# Mutations in a minibinder against a Paenibacillus DinB family protein

The target was a DinB family protein from Paenibacillus.

Target sequence: MSGQNSSLKDYFSRLFRHASWADDKIVATLRQADRIPEKPLTLLGHLLNAEKIWLMRINRLDTKGMAPWSPQSLEECAALAKENAAGYGELLNRLDDSGLNVEVAYRNSTGTAFNTTVSDILTHVALHGSYHRGQISSYLRMEGLEPVNTDFIIFVRDKDV

Starting binder: SNEESHEGLKQLAQKIKNLIPEVSGSAKKALKKAYKILMKEVEKGEQIENLQEALQAVMQILISGDLDEEEMEMLMDMIFMMM

All structures and binding effects were computed, not measured.

## Leucine in place of Asp77

The first mutant put leucine in place of Asp77, in helix 4 of the binder. In the starting design, which served as the first reference, the aspartate hydrogen-bonded to target Tyr131 and Gln135.

In this model, the mutation appeared to leave the binder better at binding the target, and the mutant became the reference. Leu77 only grazed target Trp69, Tyr131 and Gln135, and the binder shifted. Its Leu51 reached target Glu38 and Lys39, while its Ile63 and Met72 left target Trp69 and its Leu67 lost a backbone hydrogen bond to target Ser109. The aspartate's hydrogen bonds may not have repaid the cost of drawing a charge out of water.

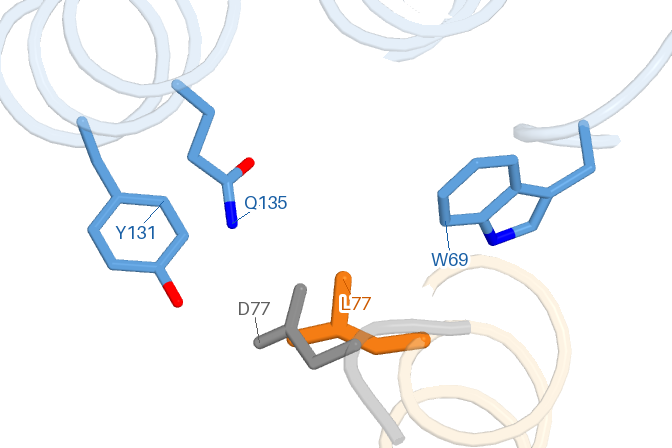
Leucine (orange) in place of Asp77 (gray), with target Trp69, Tyr131 and Gln135 in blue. These views use one predicted model apiece and draw its polar contacts as dashes; the text goes by what most predictions agree on, which may be fewer bonds.

## Histidine in place of Gln52, leucine in place of Phe80

Binder Gln52, in helix 3, lay against target Thr42 and Pro71 and hydrogen-bonded to the backbone of target Gln72. Binder Phe80, in helix 4, rested on target Lys39, Thr42, Leu43, Trp69 and Tyr139, with a backbone hydrogen bond to that lysine.

The predicted binding call for the pair was a loss, so the reference stayed. In a shifted pose, His52 hydrogen-bonded to target Glu38. Leu80 kept the backbone bond but packed only against target Leu43 and Trp69, and binder Leu55 and Met59 lost contacts. Poorer seating of helix 3 may have contributed, though this mutant did not separate the mutations.

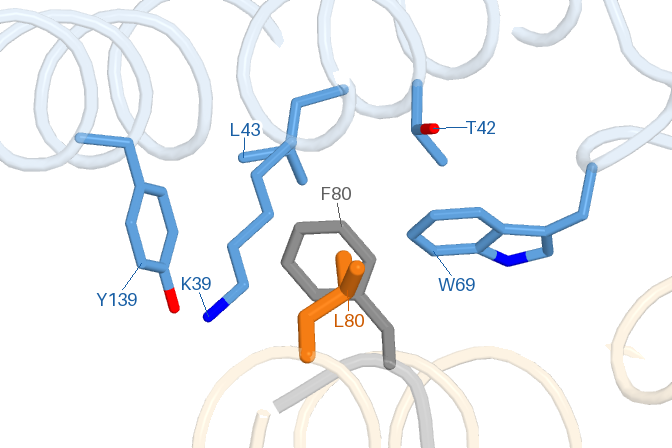
Leucine in place of Phe80, with target Lys39, Thr42, Leu43, Trp69 and Tyr139.

## Tyrosine in place of Leu67

Binder Leu67 sat in the loop before helix 4 and brushed target Thr110.

Computed against the reference, tyrosine here was strongly negative for binding and was dropped. The mutant could not be placed reliably on the target. A bulky ring may have fitted this loop poorly, but no contacts were available to confirm that.

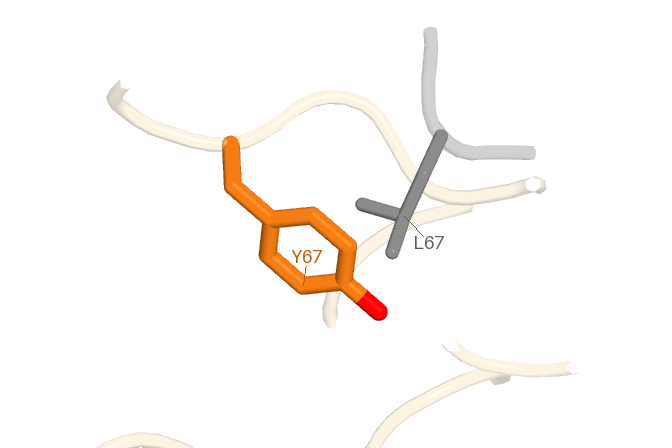
Tyrosine in place of Leu67, laid onto the reference pose, with no target residue near enough to draw.

## Valine in place of Ser1

Ser1, at the binder's amino terminus, had no lasting contact with the target.

Valine was predicted to make a much looser binder than the reference and was not kept. The bound arrangement became uncertain, a result that the contacts did not explain.

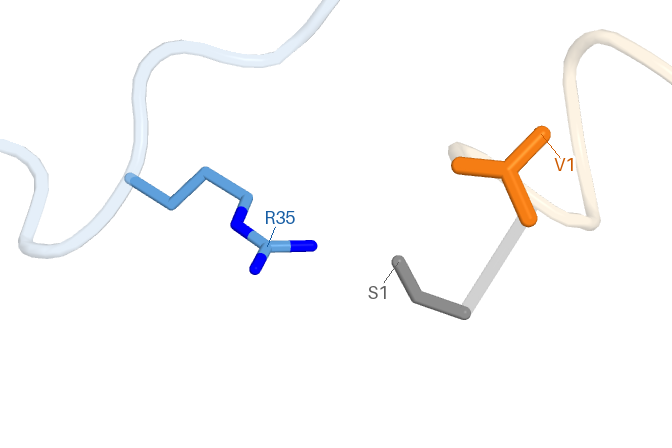
Valine in place of Ser1, laid onto the reference pose, with target Arg35.

## Glutamine in place of Asp68, tryptophan in place of Glu73

Binder Asp68, in the loop before helix 4, lightly touched target Thr110. Binder Glu73, within that helix, hydrogen-bonded to target Trp69.

The pair seemed to hurt predicted binding badly and was set aside. No dependable complex emerged. Tryptophan may have crowded a site suited to glutamate, although the loop mutation could also have been responsible.

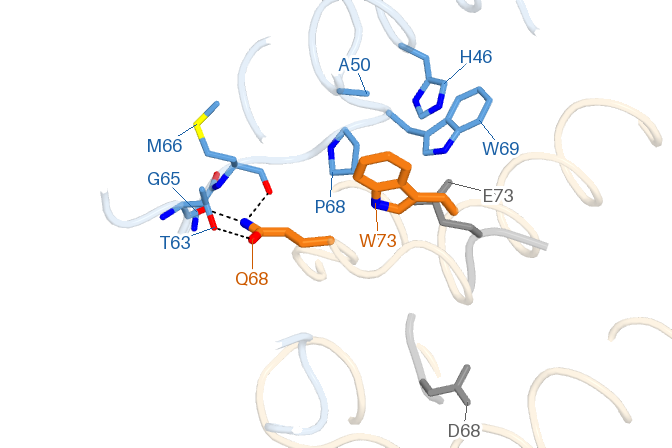
Tryptophan in place of Glu73 and glutamine in place of Asp68, with target residues including His46, Pro68 and Trp69.

## Lysine in place of Glu73, leucine in place of Phe80

Both mutations fell in binder helix 4, where Glu73 hydrogen-bonded to target Trp69 and Phe80 covered the patch around target Thr42 and Leu43.

As modelled, they left the binder far worse at binding, and the reference was retained. The mutant had no clear position on the target. Reversing the charge at position 73 was a plausible cause, but its effect was mixed with that of removing the aromatic ring.

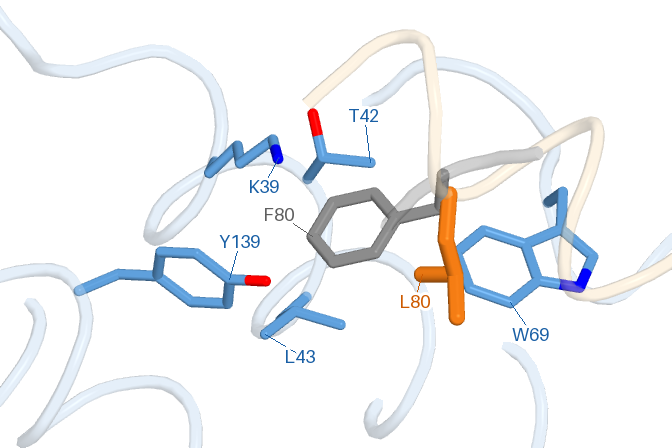
Leucine in place of Phe80, laid onto the reference pose, with target Lys39, Thr42, Leu43, Trp69 and Tyr139.

## Glutamine in place of Glu3, phenylalanine in place of Leu55, aspartate in place of Glu73

Binder Glu3, in helix 1, made no consistent target contact. Binder Leu55, in helix 3, leaned on target Trp69, to which binder Glu73 hydrogen-bonded from helix 4.

The computed call was a large loss of binding, and none of the mutations went forward. New contacts could not be assigned. A larger residue at 55 and a shorter acid at 73 might each have disturbed the fit around the target tryptophan.

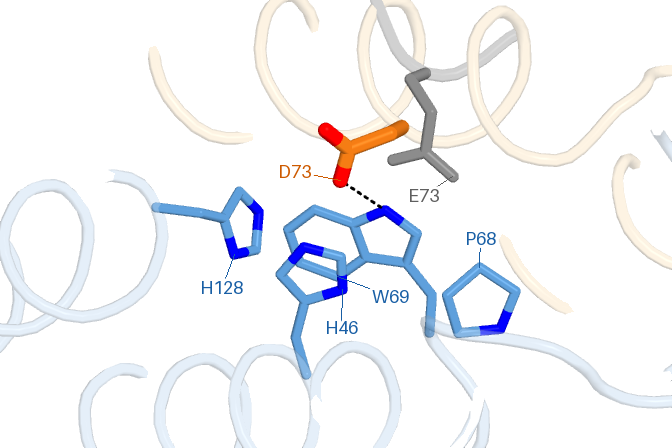
Aspartate in place of Glu73, with target His46, Pro68, Trp69 and His128.

## Glutamine in place of Glu3, serine in place of Met76, methionine in place of Leu77

In binder helix 4, Met76 lay against target Trp69, and Leu77 skimmed target Trp69, Tyr131 and Gln135. Binder Glu3 had no regular partner on the target.

Against the reference, the computed outcome was sharply negative for binding, and the mutant was discarded. Its placement was unreliable. Small, polar serine probably could not replace methionine's hydrophobic contact with the indole ring, though that mutation was not tested alone.

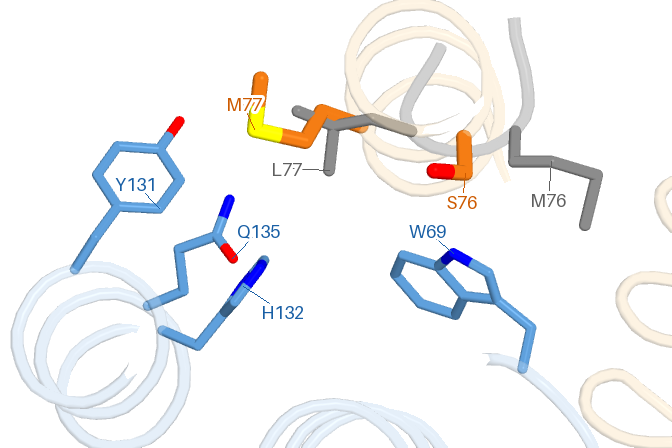
Methionine in place of Leu77 and serine in place of Met76, with target Trp69, Tyr131, His132 and Gln135.

## Aspartate in place of Glu3 and Glu4

Neither of these glutamates in binder helix 1 touched the target steadily. Aspartate kept their charge while shortening each side chain.

The pair was expected to give a far looser binder, so the reference stood. No well-defined complex was obtained, and the contacts offered no reason why.

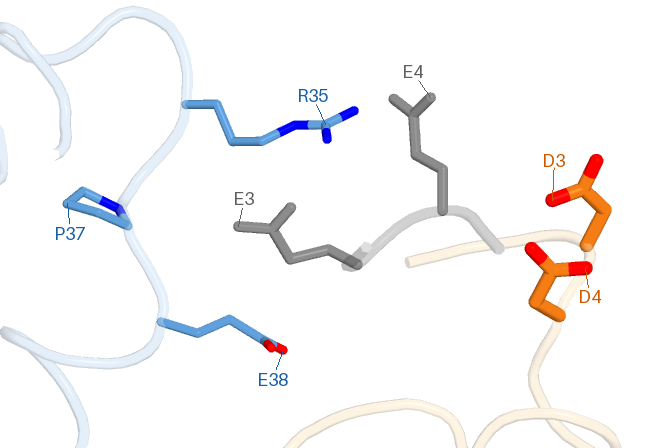
Aspartate in place of Glu3 and Glu4, laid onto the reference pose, with target Arg35, Pro37 and Glu38.

## Tyrosine in place of Leu77

Leu77, in binder helix 4, made only glancing contact with target Trp69, Tyr131 and Gln135.

Tyrosine seemed to hurt modelled binding severely and was rejected. The binder's position became doubtful. Light contact evidently did not guarantee spare room: the site may have suited a modest aliphatic side chain better than a large ring with a polar tip.

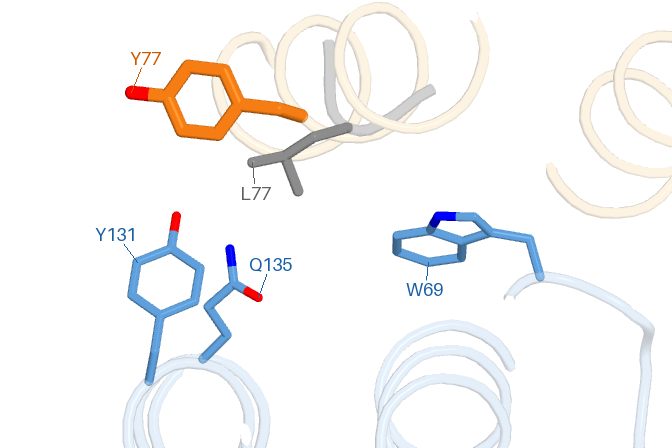
Tyrosine in place of Leu77, with target Trp69, Tyr131 and Gln135.

## Histidine in place of Gln52

This mutant changed only Gln52 in binder helix 3, which touched target Thr42 and Pro71 and bonded to the backbone of target Gln72.

In this model, histidine appeared to leave the binder much worse at binding and was not adopted. No trustworthy pose resulted. The stiffer ring perhaps could not reproduce glutamine's hydrogen bond. The predicted loss had been milder alongside leucine in place of Phe80, suggesting that the effects did not simply add.

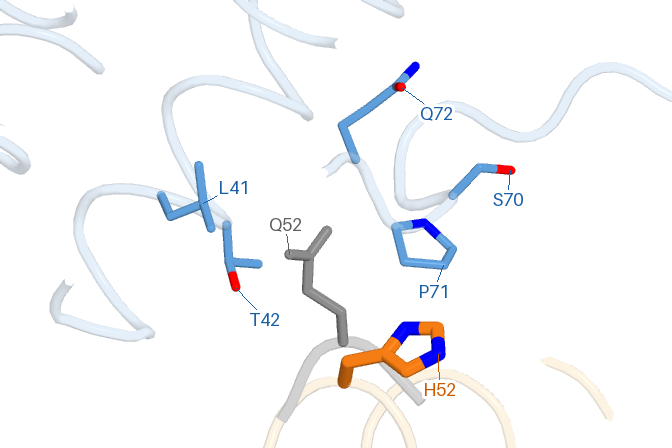
Histidine in place of Gln52, with target Leu41, Thr42, Ser70, Pro71 and Gln72.

## Glutamine in place of Met59, lysine in place of Glu69, glutamine in place of Glu73

Binder Met59, in helix 3, rested on target Ala67 and Trp69. In helix 4, binder Glu69 formed a salt bridge with target Arg57, touched target Asn108 and hydrogen-bonded to target Ser109, while binder Glu73 bonded to target Trp69.

The binding call was a large predicted loss, leaving the reference unchanged. The interface could not be resolved. Lysine may have been repelled by target Arg57, but the other mutations also removed a hydrophobic side chain and another acid.

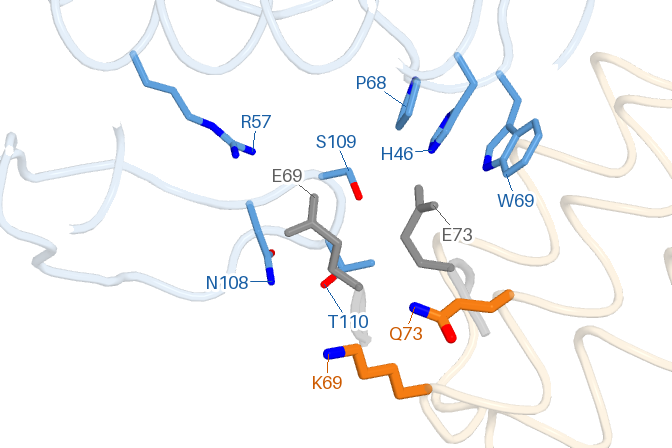
Lysine in place of Glu69 and glutamine in place of Glu73, laid onto the reference pose, with target residues including Arg57, Trp69, Asn108 and Ser109.

## Lysine in place of Gln56, leucine in place of Phe80, alanine in place of Met81

Binder Gln56, in helix 3, touched target Pro71. In helix 4, binder Phe80 covered the patch around target Thr42 and Leu43, and both it and binder Met81 made backbone hydrogen bonds to target Lys39.

Computed against the reference, the outcome was positive for binding, and this mutant became the new reference. Lys56 formed a salt bridge with target Glu38. Leu80 kept its backbone bond and sat on target Thr42 and Leu43, while Ala81 just reached target Lys39 and Tyr139.

The binder shifted again, withdrawing its Leu51 from target Glu38 and Lys39. Its Ile63, Leu67 and Asp68 regained their starting contacts with target Trp69, Ser109 and Asn108, respectively. The new charge pair may have favored this arrangement, but no single mutation could be credited.

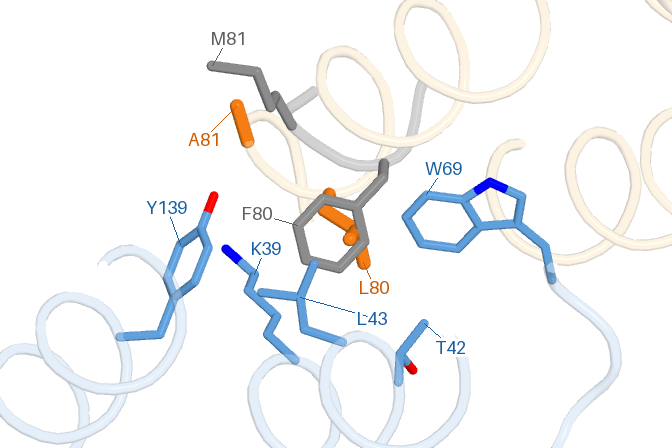
Leucine in place of Phe80 and alanine in place of Met81, with target Lys39, Thr42, Leu43, Trp69 and Tyr139.

## Histidine in place of Met72, glutamate in place of Leu77

In helix 4 of the new reference, Met72 lay against target Trp69 and Leu77 against target Tyr131.

The mutations were predicted to make a much looser binder and were left behind. The complex was too uncertain to interpret. Both put polar groups where hydrophobic side chains had met aromatic rings, so either could have been costly.

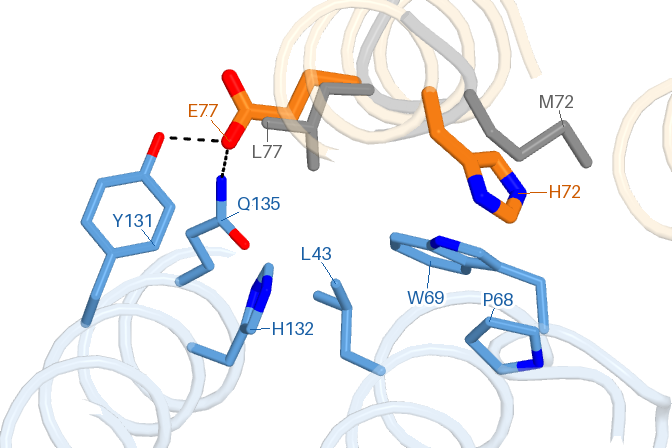
Glutamate in place of Leu77 and histidine in place of Met72, with target residues including Trp69, Tyr131, His132 and Gln135.

## Alanine in place of Glu69, glutamate in place of Met83

Binder Glu69, in helix 4, held the salt bridge to target Arg57. Met83, at the binder's carboxyl terminus, grazed target Glu38 and Lys39.

The pair seemed to hurt computed binding greatly, and the reference remained. No convincing pose was found. Alanine could not keep the salt bridge, and an added acid near target Glu38 may also have been unfavorable.

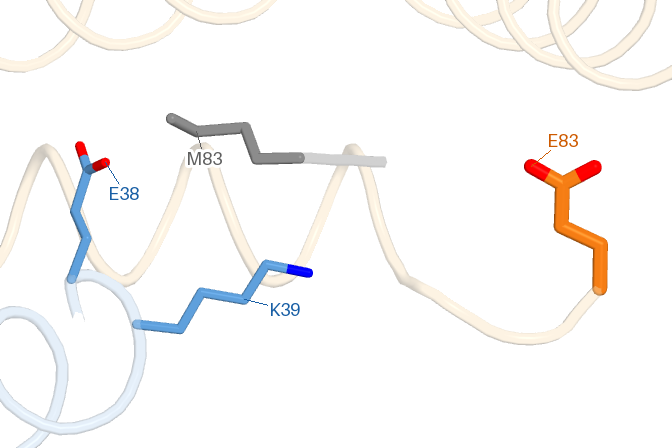
Glutamate in place of Met83, laid onto the reference pose, with target Glu38 and Lys39.

## Isoleucine in place of Leu80

Leu80, in binder helix 4, touched target Thr42 and Leu43 and made a backbone hydrogen bond to target Lys39.

In this model, isoleucine appeared to leave binding about the same, so leucine stayed. Ile80 kept those interactions and added packing against target Lys39, Trp69 and Tyr139. The patch seemed to accept either isomer, and wider contact brought no clear predicted benefit.

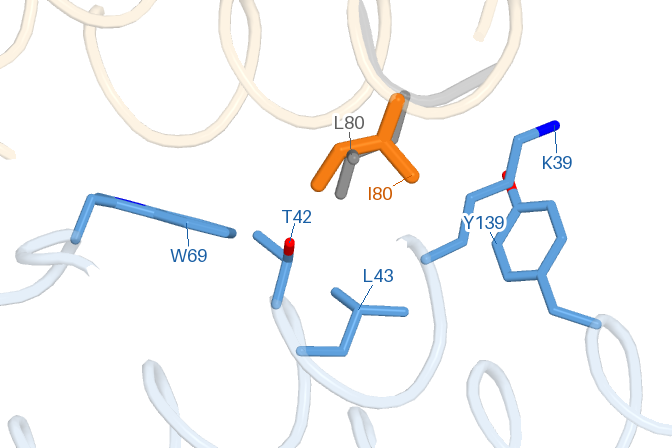
Isoleucine in place of Leu80, with target Lys39, Thr42, Leu43, Trp69 and Tyr139.

## Valine in place of Leu67, leucine in place of Met72

Binder Leu67 made a backbone hydrogen bond from its loop to target Ser109. Binder Met72, in helix 4, rested on target Trp69.

The predicted binding call was a gain, and both mutations were kept. Val67 and Leu72 preserved those contacts, and binder Glu69 now also lay against target Asn108. The more compact side chains may have let the loop and helix settle closer, although neither was tested alone.

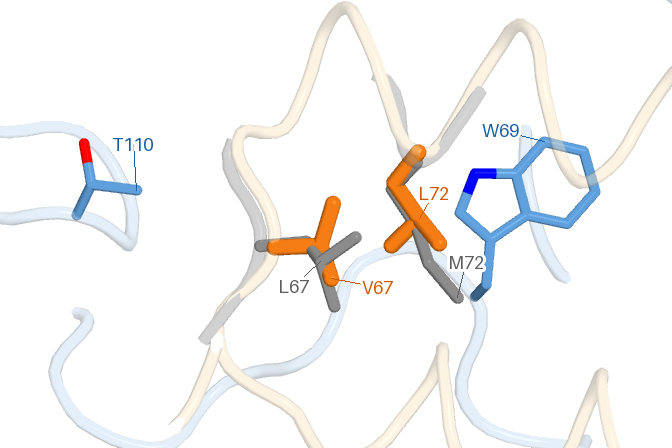
Valine in place of Leu67 and leucine in place of Met72, with target Trp69 and Thr110.

## The final design

The best design carried lysine in place of Gln56, valine in place of Leu67, alanine in place of Met81, and leucine in place of Met72, Asp77 and Phe80. It was predicted to bind far better than the starting design, with a confidently modelled interface.

Final binder: SNEESHEGLKQLAQKIKNLIPEVSGSAKKALKKAYKILMKEVEKGEQIENLQEALKAVMQILISGDVDEEELEMLMLMILAMM

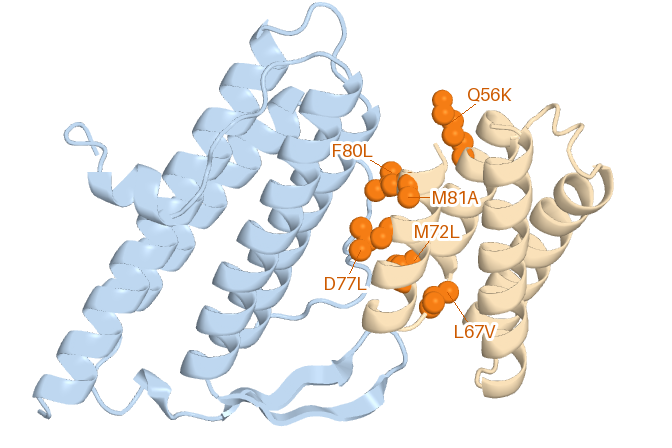
The final complex, with the target in pale blue, the binder in pale orange and the side chains that differ from the start as orange spheres.

## What the predictions favored

The predictions favored a hydrophobic face on binder helices 3 and 4. Binder Ile63, Leu72 and Met76 gathered around target Trp69, and binder Leu77 met target Tyr131. Leucine or isoleucine at binder position 80 covered target Thr42 and Leu43 while keeping a backbone bond to target Lys39.

Polar contacts completed the interface. Binder Lys56 paired with target Glu38, binder Glu69 paired with target Arg57, and binder Glu73 hydrogen-bonded to target His46, His128 and His132. In the binder's loop, compact Val67 made a backbone bond to target Ser109, and Asp68 bonded to target Asn108.

On the binder, single mutations argued against tyrosine at 67 or 77, aspartate at 77 and histidine at 52. Replacing Glu69 or Glu73, or putting polar residues at 72 or 76, was also disfavored, though only in combined mutants. Mild changes near the amino terminus gave large, unexplained predicted losses, so positions without steady target contacts could not be assumed safe to change.